Designing a minibinder against OsmE

The target is the osmotically inducible lipoprotein OsmE from Pseudomonas.

Target sequence: MTQQLLAATGLLACLAGCAGMNETYRTFADQPLVAQVHKGMSQQEVQSIAGAPLATQARSADQGTCNDYQLSKAGRQQAYHVSFDVAGRVDHTGFTSCSERESEERARASTGYGGMGGGGY

Starting binder: SLEDRLIRAIRDFLEFMREIMGGEGGKGFEFISENEYRMFRRMLRLAERLEAEMAKDPKASPELLSLLRELIRMLREFFAQ

This is the structural model for those sequences.
Amino acid sequence: MTQQLLAATGLLACLAGCAGMNETYRTFADQPLVAQVHKGMSQQEVQSIAGAPLATQARSADQGTCNDYQLSKAGRQQAYHVSFDVAGRVDHTGFTSCSERESEERARASTGYGGMGGGGY
Amino acid sequence: SLEDRLIRAIRDFLEFMREIMGGEGGKGFEFISENEYRMFRRMLRLAERLEAEMAKDPKASPELLSLLRELIRMLREFFAQ
């Protein structure tokens, strides 16, 4: 029926939209920074796993710091960030720069609904 | 066909999500972007709508319906964290 077709088409579009993240993760999943750094880790633990970051920034949309890293594999380059809360514990990682993460955090704060914090929809 | 493409896409996504949620140290909200979070929410809503329609349809593909139910379960678990 028409409702099945609309839902199926929309669902396929969403799944296709995630393909880039899937490919990026599969490419770099074996890198120690991606595989071993998790929420709650201290700055010292992250340093032991990944070494010195390219840069460290103070966070402005939230309190804490953010480390920039560059992943390389098979000639491909990929930005990666590890952010820390005020206690120095990892609270976010991902395949973006600290600047991109800051932009997401500022957008979340200005709308009152954060996608990552999940309060409302 | 649309059905074949959807089955394949759901399988690929489920494998991906199992890897990030069930791998060493498990990834969750701290790993995905705002855009990806919104996409996962939309995906869940569309999957629930499609499952509800297919559950009423005696000619619905059993394979697609099973994959949809697995996708819904996994996304609900992701958001329940």
């Amino acid at each position: 029926m028409t409702q099945q077709l609309l839902a199926a088409t929309g669902l396929l579009a969403c799944l296709a939209g995630c393909a880039g993240m899937n490919e990026t993760y599969r490419t770099f999943a074996d890198q120690p920074l991606v595989a071993q750094v998790h929420k709650g880790m201290s700055q010292q633990e992250v340093q032991s796993i990944a070494g010195a970051p390219l840069a460290t920034q103070a966070r402005s949309a939230d309190q804490g710091t953010c480390n920039d890293y560059q992943l390389s594999k098979a000639g491909r380059q990929q930005a990666y960030h590890v952010s820390f809360d005020v206690a120095g514990r990892v609270d976010h990682t991902g395949f973006t720069s600290c600047s991109e993460r800051e932009s997401e955090e500022r957008a979340r704060a200005s709308t009152g609904y954060g996608g990552m914090g999940g309060g409302g929809y | 066909s649309l059905e074949d493409r959807l089955i394949r896409a759901i399988r690929d996504f489920l494998e991906f999500m199992r890897e990030i949620m069930g791998g060493e140290g498990g990834k969750g909200f701290e790993f995905i972007s705002e855009n990806e979070y919104r996409m996962f929410r939309r995906m869940l809503r569309l999957a629930e709508r499609l499952e509800a329609e297919m559950a009423k349809d005696p000619k619905a593909s059993p394979e697609l319906l099973s994959l949809l139910r697995e996708l819904i379960r996994m996304l609900r678990e992701f958001f329940a964290q």

Every structure here, like every gain, loss or tie, is computed rather than measured.

What does Ile10Arg + Ala47Asp do to the starting binder? The mutant comes out far behind in the prediction, so the starting design remains the parent, the best so far. In the parent, Ile10 in helix 1 grazes target Leu11 and Leu15, and Ala47 in helix 2 rests against Leu11. The mutant cannot be placed reliably on the target. Charges probably suit these leucines poorly, though neither substitution is tested alone.

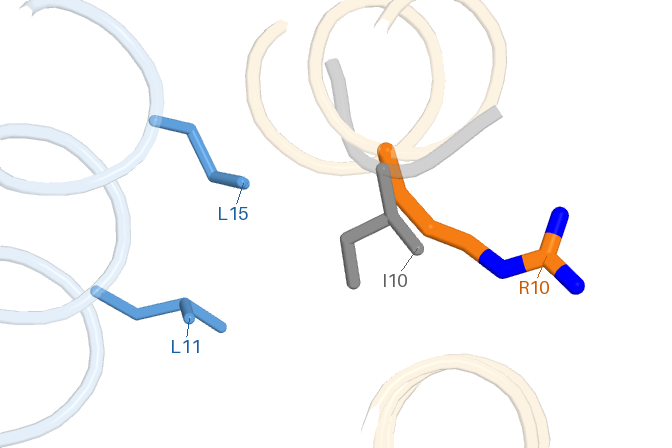
Ile10Arg beside target Leu11 and Leu15, with the old side chain gray, the new one orange and target residues blue. The close-ups each come from a single predicted structure, whose polar contacts are dashed; the discussion ignores those that don't recur across predictions.

How does Glu30Lys + Leu50Phe fare? It falls behind the parent. The binder's loop residue Glu30 lies against target Lys39 and His92 and makes backbone hydrogen bonds with His92 and Thr93. Lys30 meets target His38 instead, and binder Lys27 loses its bonds to the target backbone. In helix 2, Phe50 touches target Gln4, Ala7 and Ala8, as leucine does. The disturbed loop seems the likelier cause, but the phenylalanine may contribute.

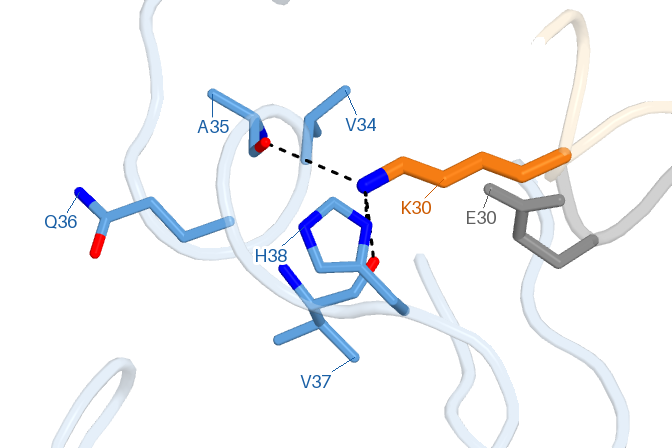
Glu30Lys near target Val34 through His38, with the old binder laid onto the new pose.

What comes of Ile10Thr + Leu68Val? This mutant comes out ahead in the prediction and becomes the parent. Thr10 keeps only a faint contact with target Leu15, while Val68 in helix 3 gives up leucine's light touch on target Leu11. Binder Glu34 also stops packing against target Glu104 and Met116. Both substitutions shrink side chains at the edge of the interface, but the contacts do not explain the gain.

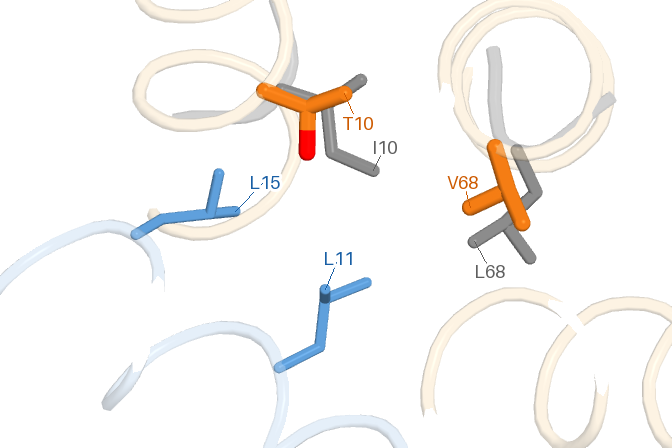
Ile10Thr + Leu68Val with target Leu11 and Leu15.

Where does Phe13Ala + Arg42Gln land? The prediction puts it behind the parent. Phe13 in the binder's first helix covers target Leu15 and Cys18, which alanine scarcely reaches, and binder Phe40 also loses Cys18. Gln42 in helix 2 preserves arginine's contact with target Cys14. Removing a large ring from a hydrophobic patch is a plausible cost, although the two effects are not separated.

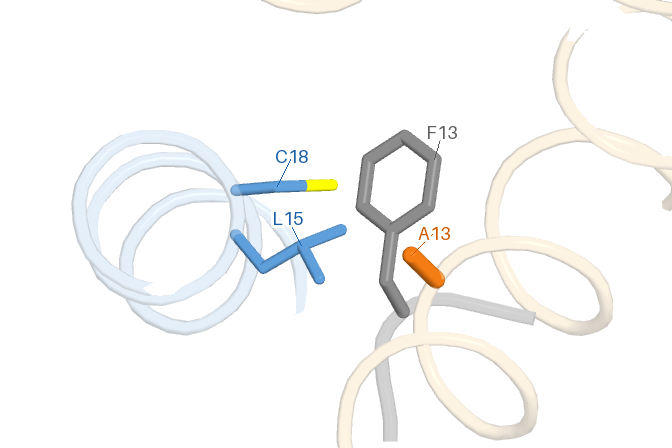
Phe13Ala with target Leu15 and Cys18.

How does Phe31Trp + Leu50Phe compare? It comes out behind, and the parent stays. From the binder's loop, Phe31 nestles among target Met21, Tyr25, Tyr80, Gly94 and Phe95. Tryptophan retains only Met21, and neighboring Glu30 loses its backbone bond to target Thr93, suggesting that the larger ring fits poorly. Phe50 again keeps leucine's partners, but it is never tried alone and cannot be assumed harmless.

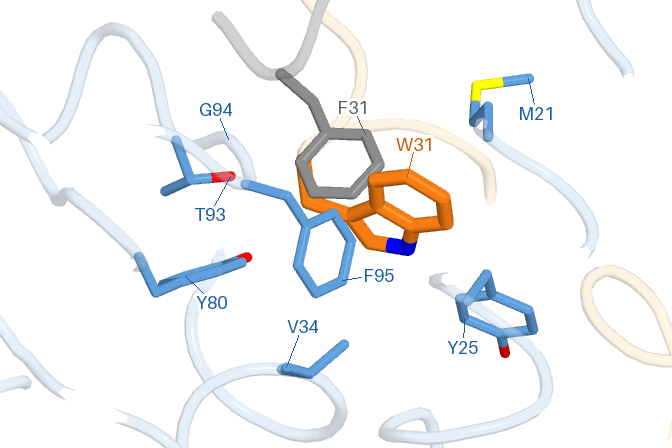
Phe31Trp among target residues including Met21, Tyr25, Tyr80 and Phe95.

What happens with Lys27Arg? It moves ahead in the prediction and is carried forward. In the binder's loop, Lys27 hydrogen-bonds to the backbone of target Val34 and Val37, whereas Arg27 bonds only to Val34. Elsewhere, binder Glu34 regains contact with target Glu104. Arginine keeps the positive charge, and its flat guanidinium group may meet the backbone at a better angle, but the contacts offer no clear reason.

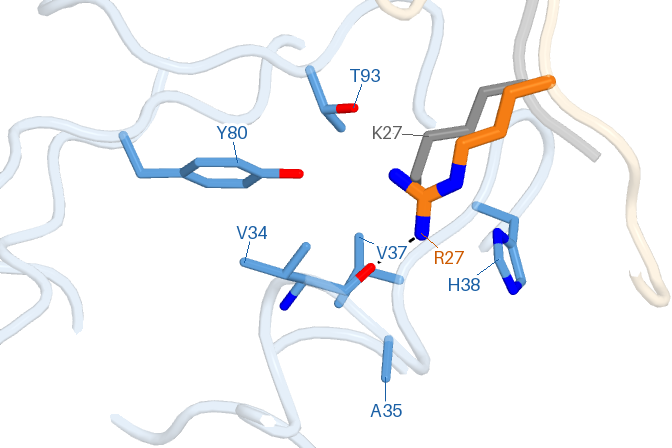
Lys27Arg near target residues including Val34, Val37 and His38.

What is the effect of Glu34Asp + Asp57His? The pair comes out ahead, and both substitutions join the parent. In helix 2, binder Glu34 forms a salt bridge with target Arg108. The shorter Asp34 pairs with both Arg101 and Arg108 and adds a backbone hydrogen bond with target Glu104, despite lying close to that like charge. In a binder loop, Asp57 brushes target Gln4, while His57 has no lasting partner. The added salt bridge is an attractive explanation, though His57 could also matter.

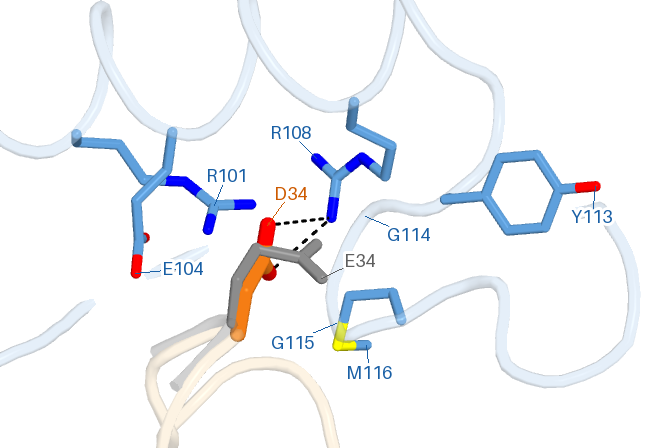
Glu34Asp with target residues including Arg101, Glu104 and Arg108.

What does Glu36Tyr do? It drops far behind in the prediction. Glu36 in helix 2 leans on target Met21. Tyrosine keeps that contact, hydrogen-bonds to the Met21 backbone and reaches target Cys18. However, binder Glu30 loses its packing against target Lys39 and His92 and its backbone bond to Thr93. The local gains may come at the price of displacing the loop.

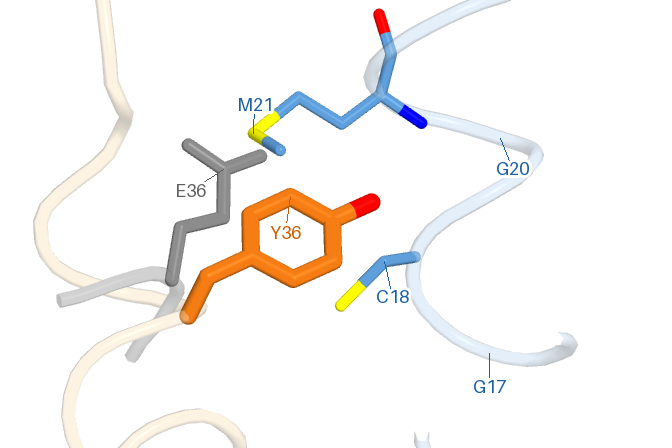
Glu36Tyr beside target Gly17, Cys18, Gly20 and Met21.

How does Glu30Ala + Asp34Lys turn out? This mutant ends up far behind the parent. Ala30 only skims target Thr93, giving up glutamate's packing and backbone bonds. Lys34 keeps the backbone bond with target Glu104 and touches Tyr113, but the salt bridges disappear. Binder Phe31 also leaves target Met21, Tyr25 and Tyr80. Lysine is probably repelled by the target's arginines, though either substitution could do substantial harm.

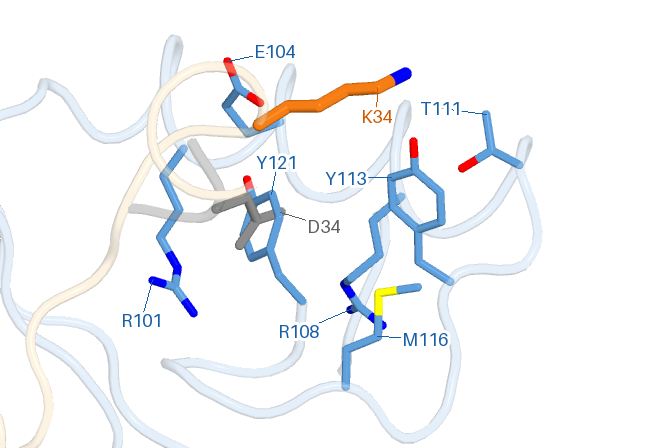
Asp34Lys with target residues including Arg101, Glu104, Arg108 and Tyr113.

What about Ala9Lys? It comes out about level with the parent and is not kept. Ala9 in helix 1 touches target Leu15, and lysine reaches both Leu12 and Leu15. Its hydrocarbon stem can presumably lie along the leucines while the charged tip stays in water, with no clear net benefit.

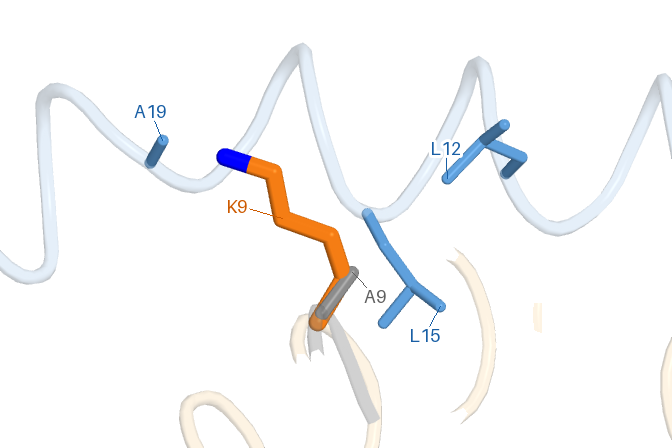
Ala9Lys beside target Leu12, Leu15 and Ala19.

Where does Glu24Thr + Glu36Arg stand? The prediction places it far behind. Glu24 in the binder's loop makes a backbone hydrogen bond with target His38, while Thr24 merely grazes target Tyr25. Arg36 still contacts target Met21, but binder Glu30 loses its bonds with target His92 and Thr93. The resemblance to Glu36Tyr suggests that replacing Glu36 with a bulkier, nonacidic residue unsettles the loop, although Thr24 may share the blame.

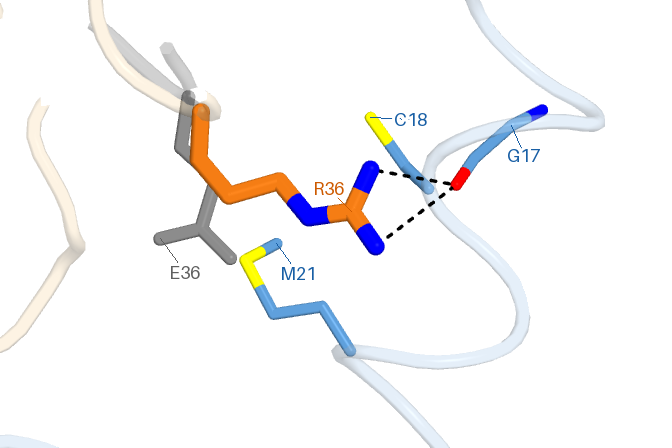
Glu36Arg beside target Gly17, Cys18 and Met21.

What follows from Arg5Asn? The result is roughly a tie, so the parent keeps Arg5. Both side chains sit against target Leu12 from the start of helix 1. That contact apparently needs neither arginine's length nor its charge.

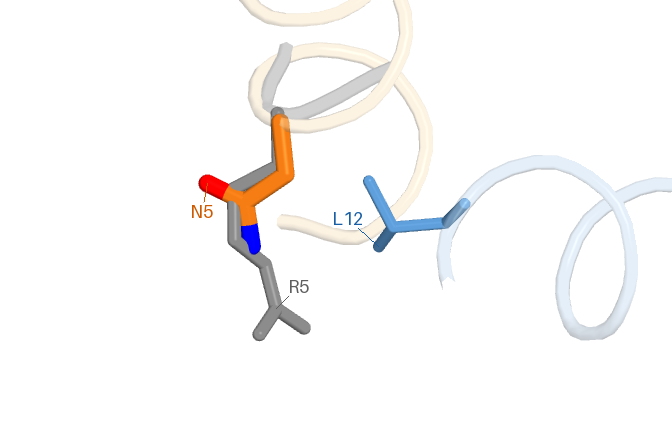
Arg5Asn next to target Leu12.

How does Glu24Leu + Leu46Gln perform? It comes out far behind in the prediction. Leu24 loses the backbone bond with target His38 and hardly touches that residue. Gln46 in helix 2 still lies against target Gly10 and Leu11, but puts a polar amide on a nonpolar surface. Binder Met43 loses target Leu11, and binder Phe31 loses target Met21. The damage could arise in the loop, the helix or both.

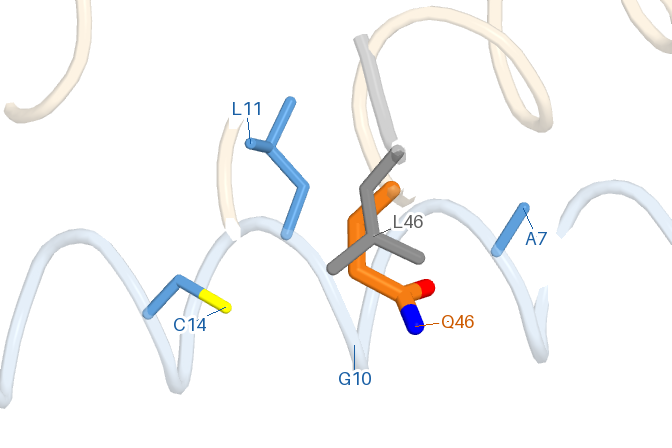
Leu46Gln with target Ala7, Gly10, Leu11 and Cys14.

What does Arg5Ala + Glu53Gln bring? The mutant runs about even with the parent, which is retained. Ala5 still meets target Leu12, and Gln53, late in helix 2, keeps glutamate's contacts with target Gln3 and Gln4. Binder Met54 slips off Gln4 with little apparent cost. Neither original side chain forms a salt bridge with the target, which may be why their charges seem dispensable.

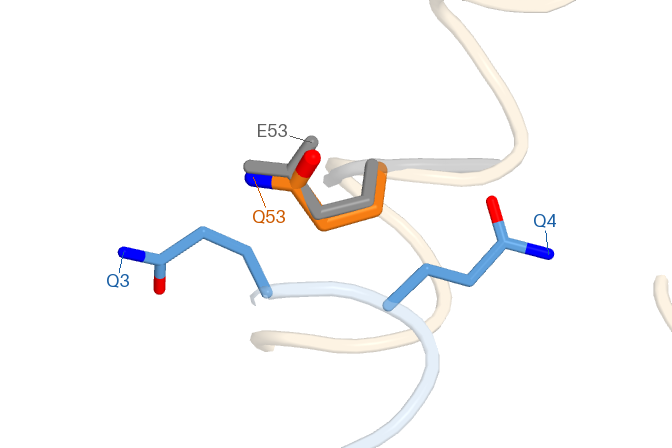
Glu53Gln next to target Gln3 and Gln4.

What happens with Phe13Glu + Phe40Asp? It falls far behind the parent. Phe13 in helix 1 and Phe40 in helix 2 both press against target Cys18, with Phe13 also covering Leu15. With acids in their places, the prediction finds no dependable arrangement of the complex. Burying carboxylates there would probably be costly, and the binder's own fold may suffer too.

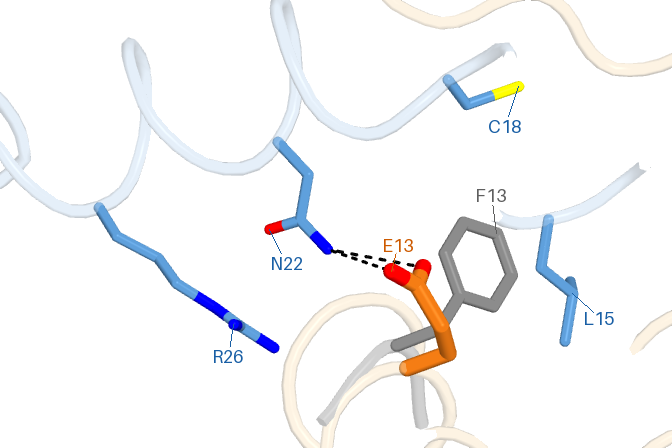
Phe13Glu with target Leu15, Cys18, Asn22 and Arg26.

How does Glu53Phe fare? It comes out essentially level in the prediction and is not adopted. Phenylalanine lies against target Gln3 and Gln4, as glutamate does, while binder Met54 loses Gln4 and binder Glu30 stops packing against target His92. The polar glutamines seem to offer an aromatic ring no special advantage.

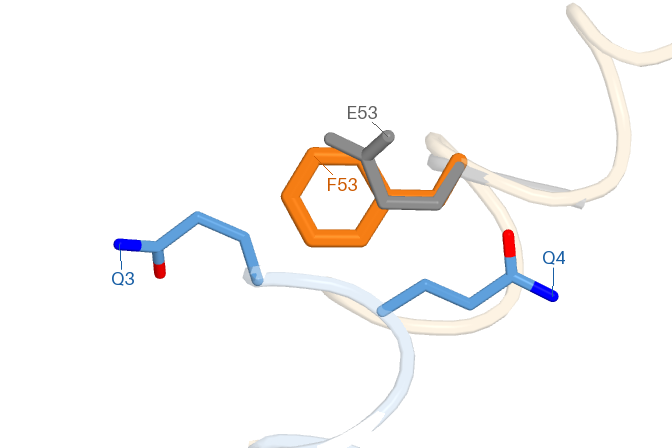
Glu53Phe next to target Gln3 and Gln4.

The best design overall carries Ile10Thr + Lys27Arg + Glu34Asp + Asp57His + Leu68Val. It comes out far ahead of the starting binder in the prediction, and its interface is modelled with confidence.

Final binder: SLEDRLIRATRDFLEFMREIMGGEGGRGFEFISDNEYRMFRRMLRLAERLEAEMAKHPKASPELLSLVRELIRMLREFFAQ

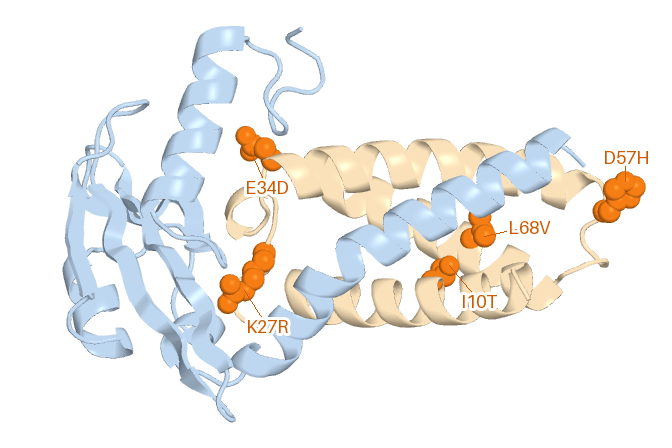
The whole final complex, with the target pale blue, the binder pale orange and side chains that differ from the start as orange spheres.

The predictions favor a binder that lays a hydrophobic face along the target's helical stretch around Leu11, Cys14, Leu15 and Cys18. Binder Leu6, Phe13, Phe40, Met43, Leu46 and Ala47 supply much of it. Mutants that shrink Phe13, put acids at 13, 40 or 47, or make 46 polar all fall behind, though each carries a pair of substitutions. At the rim, threonine at 10 is accommodated, while arginine appears only in a losing pair.

In the binder's loop, the predictions favor arginine over lysine at 27 and, on evidence from paired substitutions, glutamate at 24 and 30 and phenylalanine rather than tryptophan at 31. In helix 2, they favor a short acid at 34, facing target Arg101 and Arg108, and keeping glutamate at 36. Binder positions 5, 9 and 53 tolerate the replacements tried without clear gain. The changes to avoid appear to be charges within the hydrophobic face, charge reversal at 30, 34 or 36, and new contacts that cost binder Glu30 its backbone bond with target Thr93.